Engineer: Which surface of the target does the binder cover?

Analyst: A charged helix on a bacterial DUF1330 domain-containing protein, along with the neighbouring loops and strands. Every structure and outcome here is a computed estimate, not a measurement.

Engineer: The binder is a nanobody, numbered sequentially along its chain.

The target is: MSAYVIADITVNDLERYEDYKKLAPPAIAAYGGKYVARGGKAEKLEGNWEPGRVIILEFESVEKAKQFIDSPEYREARALRHKTATSKIIVVEGL

The starting binder is: DVQLQASGGGSVQAGGSLRLSCVASQNILGDNTMGWYRQVPGSQRERVALINLYATEYAGSVEGRFTISRDNAKNSIYLQMNNLKPEDSAVYYCRAGVDRYYWGQGTQVTVSS

Structure prediction before any mutation:
Amino acid sequence: MSAYVIADITVNDLERYEDYKKLAPPAIAAYGGKYVARGGKAEKLEGNWEPGRVIILEFESVEKAKQFIDSPEYREARALRHKTATSKIIVVEGL
Amino acid sequence: DVQLQASGGGSVQAGGSLRLSCVASQNILGDNTMGWYRQVPGSQRERVALINLYATEYAGSVEGRFTISRDNAKNSIYLQMNNLKPEDSAVYYCRAGVDRYYWGQGTQVTVSS
Repeated sequence: MSAYVIADITVNDLERYEDYKKLAPPAIAAYGGKYVARGGKAEKLEGNWEPGRVIILEFESVEKAKQFIDSPEYREARALRHKTATSKIIVVEGL
Repeated sequence: DVQLQASGGGSVQAGGSLRLSCVASQNILGDNTMGWYRQVPGSQRERVALINLYATEYAGSVEGRFTISRDNAKNSIYLQMNNLKPEDSAVYYCRAGVDRYYWGQGTQVTVSS
């Protein structure tokens, strides 16, 4: 088990991004994804990283995470995220 | 469910100031975006100001005059409205975006010329 999608999102349009936040959960759940962190307060402990909205999702595998992000279920949400925010997203294999 | 209670409305002369308050029934100020909307009769509610942990956003018509703020300890947001104009007269609503949108009861702001 496990892969983690980690996103650092700079939100450019707060009002429309709220619509994205409602569209994303069903698509994530459709591929077995679960929120581990969802825009919680991020505090710098060390280094020069200045995060925006931080999301951590858990999937059962890297393959599932990749299927999710390119999925038909996520397509509408992904398009809205692209219109309203700038994102840096990686997937990390877990233990 | 989240309950929101808005207050602080009233009547002022143009150029005056008011401060609106919105108290949430639960601690919801984390990732949730809260804000103020306003409505005149016969129109749609319009965005005034939004706030969350990482950003604020203002309608162009109020930028520089209005300031949104939050107090996590009091589970509240505020709207400081300065240099008020007659066109700012409206019913002001607070809104929270959690699992869905929750609206407070409106508070009337009336600005006399």

What does D99K in CDR3 do?

Analyst: Predicted binding is about the same. The starting design has no reliable placement on the target, and Lys99 finds no lasting partner. The start remains the incumbent, our best design so far.

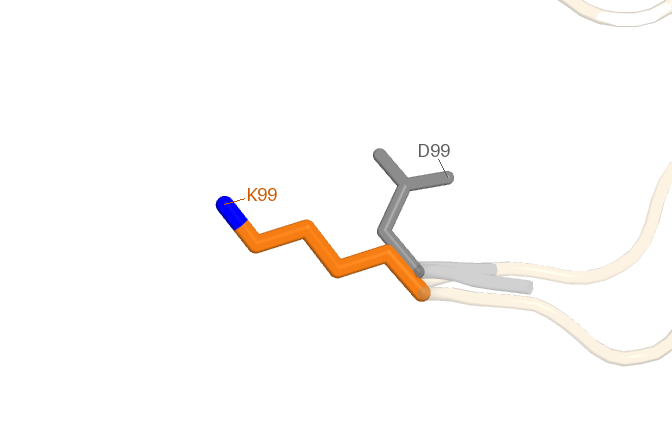
D99K, with the old binder overlaid on the new pose and no target residue near enough to draw; close-ups show old side chains gray, new ones orange and target residues blue. Each close-up shows one of several predicted models, with close polar atoms joined by dashes; the discussion ignores those that don't recur across predictions.

Engineer: And D31N in CDR1?

Analyst: Predicted binding is weaker, so the change is dropped. It removes a negative charge, but with neither version placed reliably, contacts cannot explain the loss.

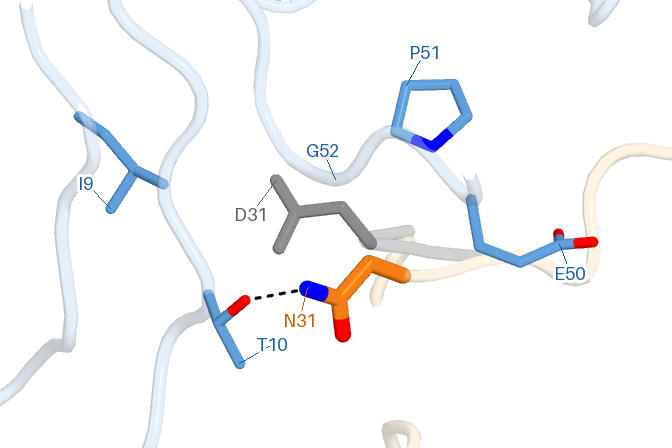
D31N, with the old binder overlaid on the new pose, near target Ile9, Thr10, Glu50, Pro51 and Gly52.

Engineer: What about G97F with V98G in CDR3?

Analyst: Predicted binding is far stronger, and the pair enters the incumbent. A defined pose emerges: Phe97 lies against target Glu15 and Glu18, and the Gly98 backbone hydrogen-bonds to target Lys22. The ring may cover the glutamates' carbon stems while glycine lets the loop bend, but this step cannot divide the credit.

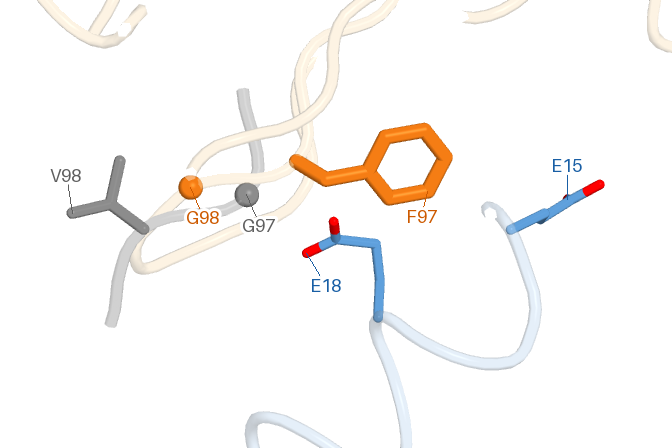
G97F and V98G, with target Glu15 and Glu18.

Engineer: Next, F97Y with Y101K in the same loop?

Analyst: They make predicted binding far weaker and are discarded. Tyr97 keeps the ring's contacts and adds a hydrogen bond to target Glu15. However, Tyr101 rests on target Glu18 and Lys22 and hydrogen-bonds to the Asp19 side chain and the Glu18 and Asp19 backbone, and lysine preserves none of this. Binder Tyr37 also stops packing against Glu15, and binder Asp99 loses its backbone bond to Lys22.

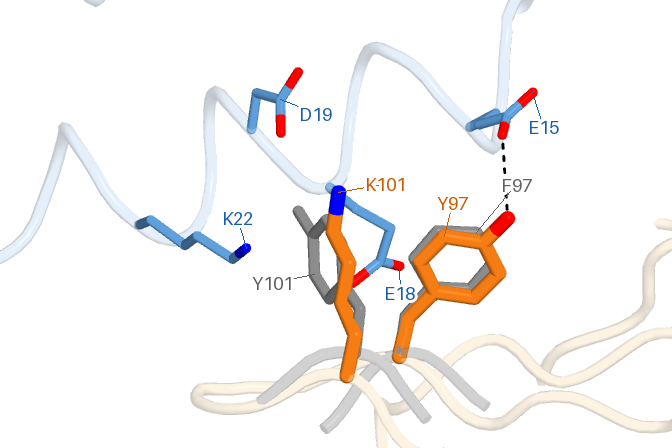
F97Y and Y101K, with target Glu15, Glu18, Asp19 and Lys22.

Engineer: And Y101K alone?

Analyst: Weaker predicted binding, so Tyr101 stays. Its contacts vanish again, as does the Asp99 bond. Even beside acidic residues, a flexible positive side chain apparently cannot replace a ring that both packs and hydrogen-bonds. The larger loss in the previous step suggests that Tyr97 carries its own cost.

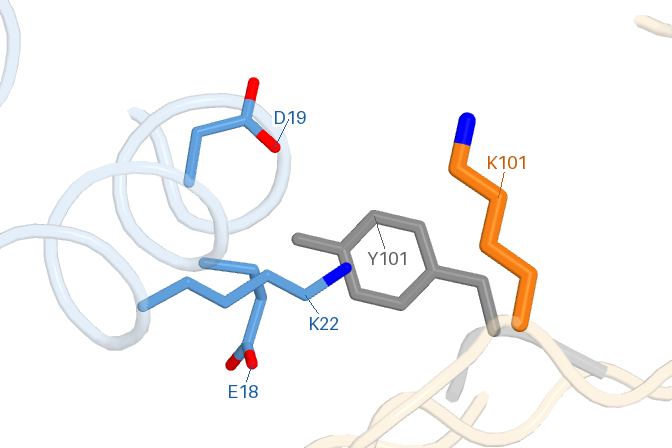
Y101K, with target Glu18, Asp19 and Lys22.

Engineer: How does F97L fare?

Analyst: Predicted binding is much weaker, and Phe97 is retained. Leucine still touches target Glu15 and Glu18, but binder Gly98 and Asp99 lose their backbone bonds to Lys22, and Tyr101 its bond to the Glu18 backbone. The flat ring probably positions the rest of CDR3.

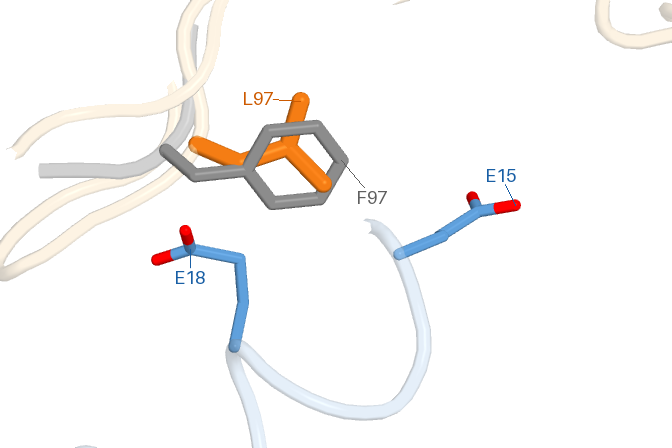
F97L, with target Glu15 and Glu18.

Engineer: What comes of G30S in CDR1?

Analyst: Stronger predicted binding, so Ser30 joins the incumbent. Neither residue holds a contact with the target. Elsewhere, binder Asp31 settles against target Arg53, Thr33 gains a backbone bond to target Glu18, and Tyr54 hydrogen-bonds to target Lys21 while leaving target Gly52. Serine may restrain the loop in a useful shape.

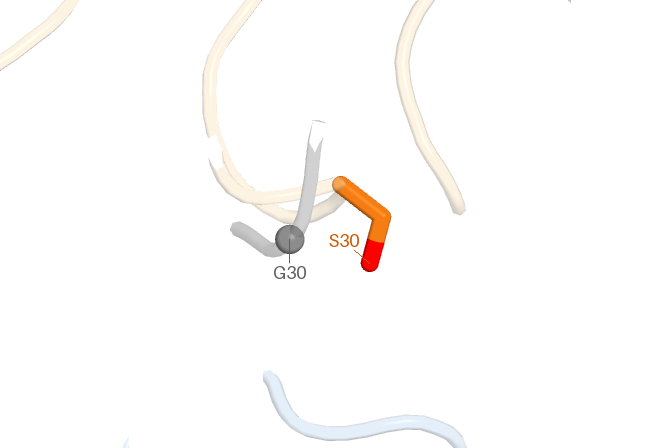
G30S, with no target residue near enough to draw.

Engineer: Then D31Y together with Y101K?

Analyst: Predicted binding becomes far weaker, and neither is kept. Asp31 forms salt bridges with target Lys21 and Arg53 and a backbone bond to Lys21; neutral tyrosine only grazes that lysine. Lys101 again finds no partner. The new Thr33 and Tyr54 bonds go, along with binder Arg47's salt bridge to target Asp13. Losing the acid plausibly adds to the known cost of Y101K.

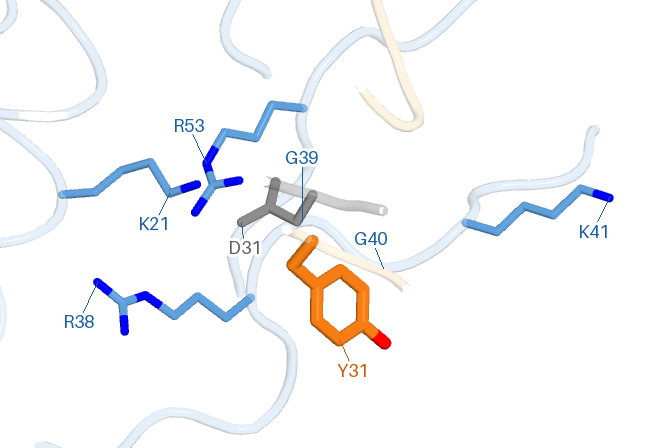
D31Y, with target Lys21, Arg38, Gly39, Gly40, Lys41 and Arg53.

Engineer: Does A55G in CDR2 matter?

Analyst: Predicted binding hardly moves, and the incumbent stands. Alanine's methyl rests on target Leu14, which glycine scarcely reaches, so that contact seems dispensable.

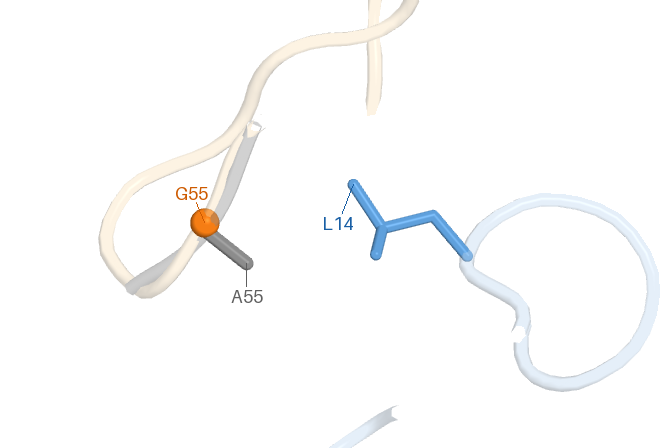
A55G, with target Leu14.

Engineer: What about T33E in CDR1 with F97I?

Analyst: The pair gives far weaker predicted binding and is dropped. The reliable pose disappears. Thr33 fits against target Glu18 and hydrogen-bonds to it, so a glutamate there could be repelled, while isoleucine removes the ring at 97. Either could be responsible.

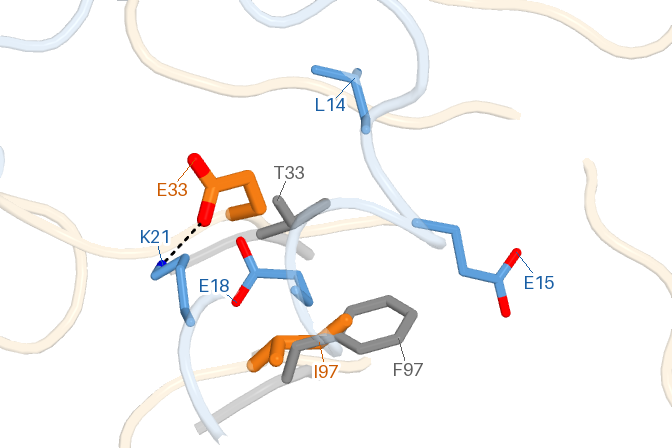
T33E and F97I, with target Leu14, Glu15, Glu18 and Lys21.

Engineer: And L50Y with L53R in CDR2?

Analyst: Predicted binding is far weaker, so both leucines stay. Leu50 sits against target Leu14 and Glu15, and Leu53 against target Gly40 and Lys41; after the changes, no dependable pose remains. Tyrosine may crowd the helix, or arginine may be repelled by Lys41.

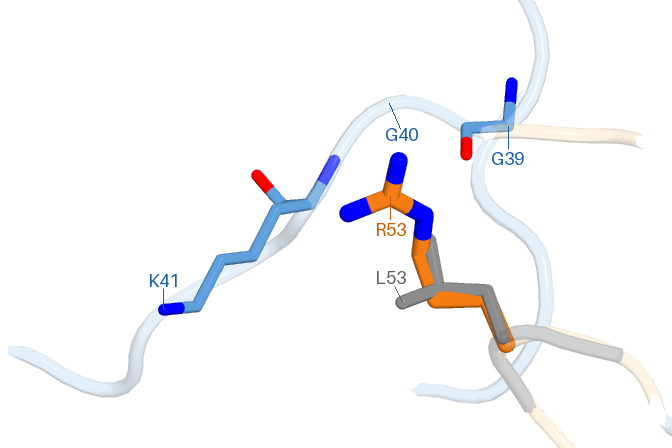
L53R, with target Gly39, Gly40 and Lys41.

Engineer: How about D31P with Y54L, spanning CDR1 and CDR2?

Analyst: Much weaker predicted binding leaves the incumbent in place. Proline cannot make Asp31's salt bridges. Leu54 touches target Gly52 and Arg53 but lacks tyrosine's contact with target Val11 and its hydrogen bond to Lys21. Binder Thr33, Arg47 and Ala55 lose contacts too. Both changes remove partners of Lys21, which may explain the loss.

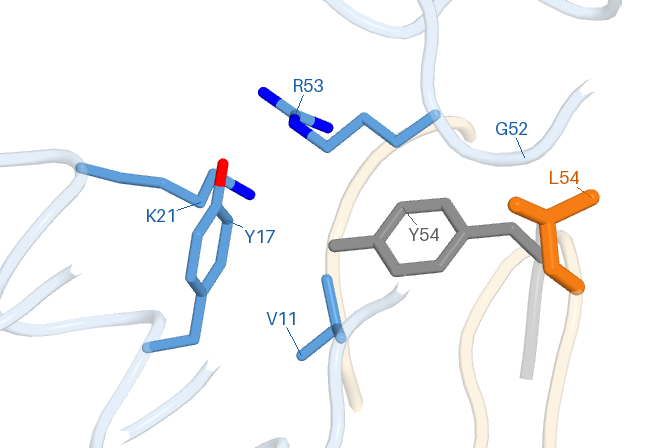
Y54L, with target Val11, Tyr17, Lys21, Gly52 and Arg53.

Engineer: What do L29D in CDR1 and T56K in CDR2 do?

Analyst: They make predicted binding stronger, and both enter the incumbent. Neither position has a persistent target contact before or after, and binder Asp31 even stops packing against target Arg53, though their salt bridge survives. The contacts do not explain this gain.

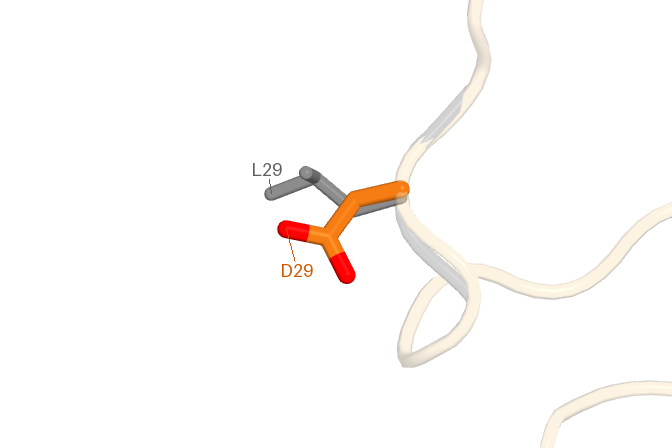
L29D, with no target residue near enough to draw.

Engineer: Now E57D in CDR2 with F97S?

Analyst: Predicted binding is far weaker, and both are rejected. Asp57 still touches target Leu14 but loses glutamate's bond to its backbone. Ser97 trades the ring's packing for hydrogen bonds to target Glu18 and Lys22. Binder Arg47 now leans on target Glu15 but loses its Asp13 salt bridge, and Thr33 and Tyr54 each lose a bond. The missing ring is a likely cause, though it is not isolated.

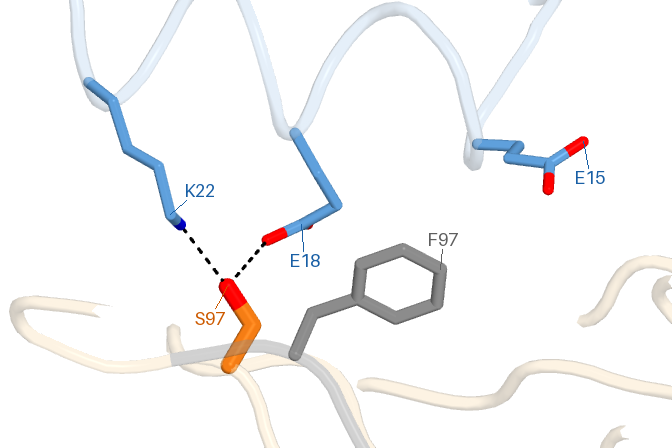
F97S, with target Glu15, Glu18 and Lys22.

Engineer: And E57S with G98A?

Analyst: Predicted binding is essentially unchanged, so the incumbent holds. Serine removes a negative charge near target Asp13 but gives up most contact with Leu14, and Arg47's bridge to Asp13 goes. Ala98 makes a backbone bond to target Lys22, which Gly98 by now only brushes. Gains and losses may cancel.

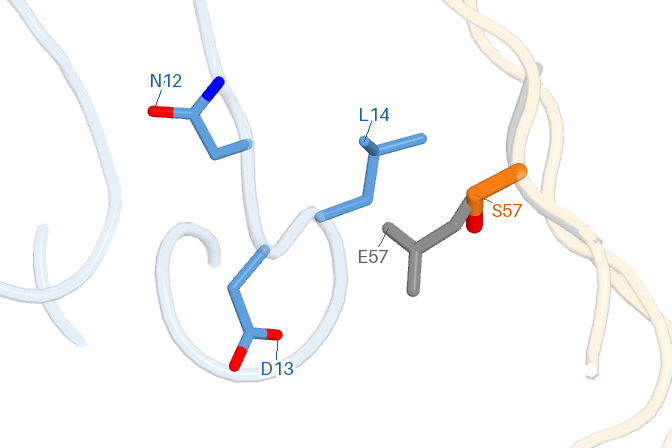
E57S, with target Asn12, Asp13 and Leu14.

Engineer: What does F97I do alone?

Analyst: It leaves predicted binding far weaker and is dropped. Isoleucine reaches target Glu18 but not Glu15. Binder Tyr101 gains a bond to Lys22 but loses the one to the Glu18 backbone, while Tyr37's packing against Glu15 and Asp99's bond to Lys22 disappear. As with leucine, hydrophobicity without the ring seems insufficient.

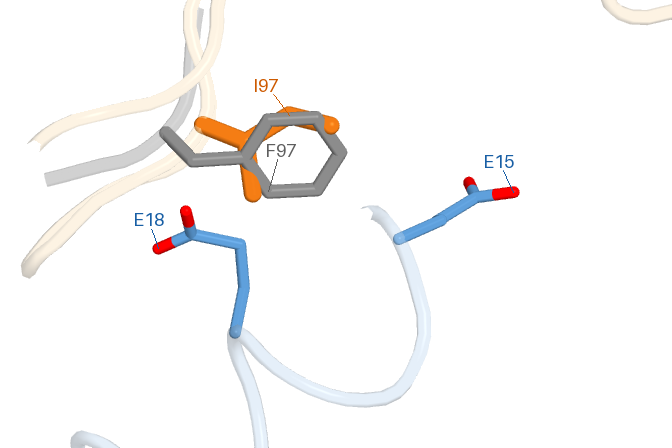
F97I, with target Glu15 and Glu18.

Engineer: Which design is best overall?

Analyst: The incumbent with L29D, G30S, T56K, G97F and V98G. Its predicted binding is far stronger than the start's, and its modelled interface is confident.

Its sequence is: DVQLQASGGGSVQAGGSLRLSCVASQNIDSDNTMGWYRQVPGSQRERVALINLYAKEYAGSVEGRFTISRDNAKNSIYLQMNNLKPEDSAVYYCRAFGDRYYWGQGTQVTVSS

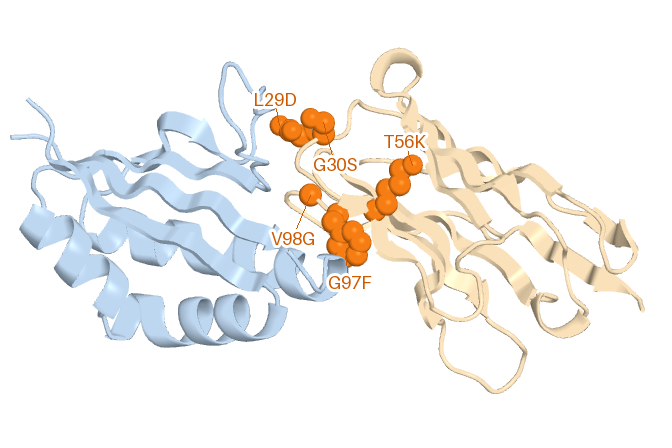
The final complex, with the target pale blue, the binder pale orange and side chains that differ from the start as orange spheres.

Engineer: So what does this target want from a binder?

Analyst: The predictions favor aromatic rings along its helix: Phe97 over target Glu15 and Glu18, and Tyr101 against Glu18, Asp19 and Lys22. These have the clearest support from single changes.

Around them, the modelled interface matches charges. Binder Arg47 and Arg95 pair with target Glu15, Arg47 also with Asp13, and Asp31 with target Lys21 and Arg53. Binder Tyr37, Thr33 and Tyr54 hydrogen-bond to Glu15, Glu18 and Lys21 respectively, while Leu50 covers target Leu14 and Leu53 meets target Gly40 and Lys41. Support for these is less direct, coming from contacts or paired changes.

The predictions also favor Ser30 and the Asp29 and Lys56 pair, away from direct contact, and tolerate small residues at 55, 57 and 98. They argue against aliphatic side chains at 97 and lysine at 101, and suggest caution about stripping the partners of Lys21 or placing like charges face to face.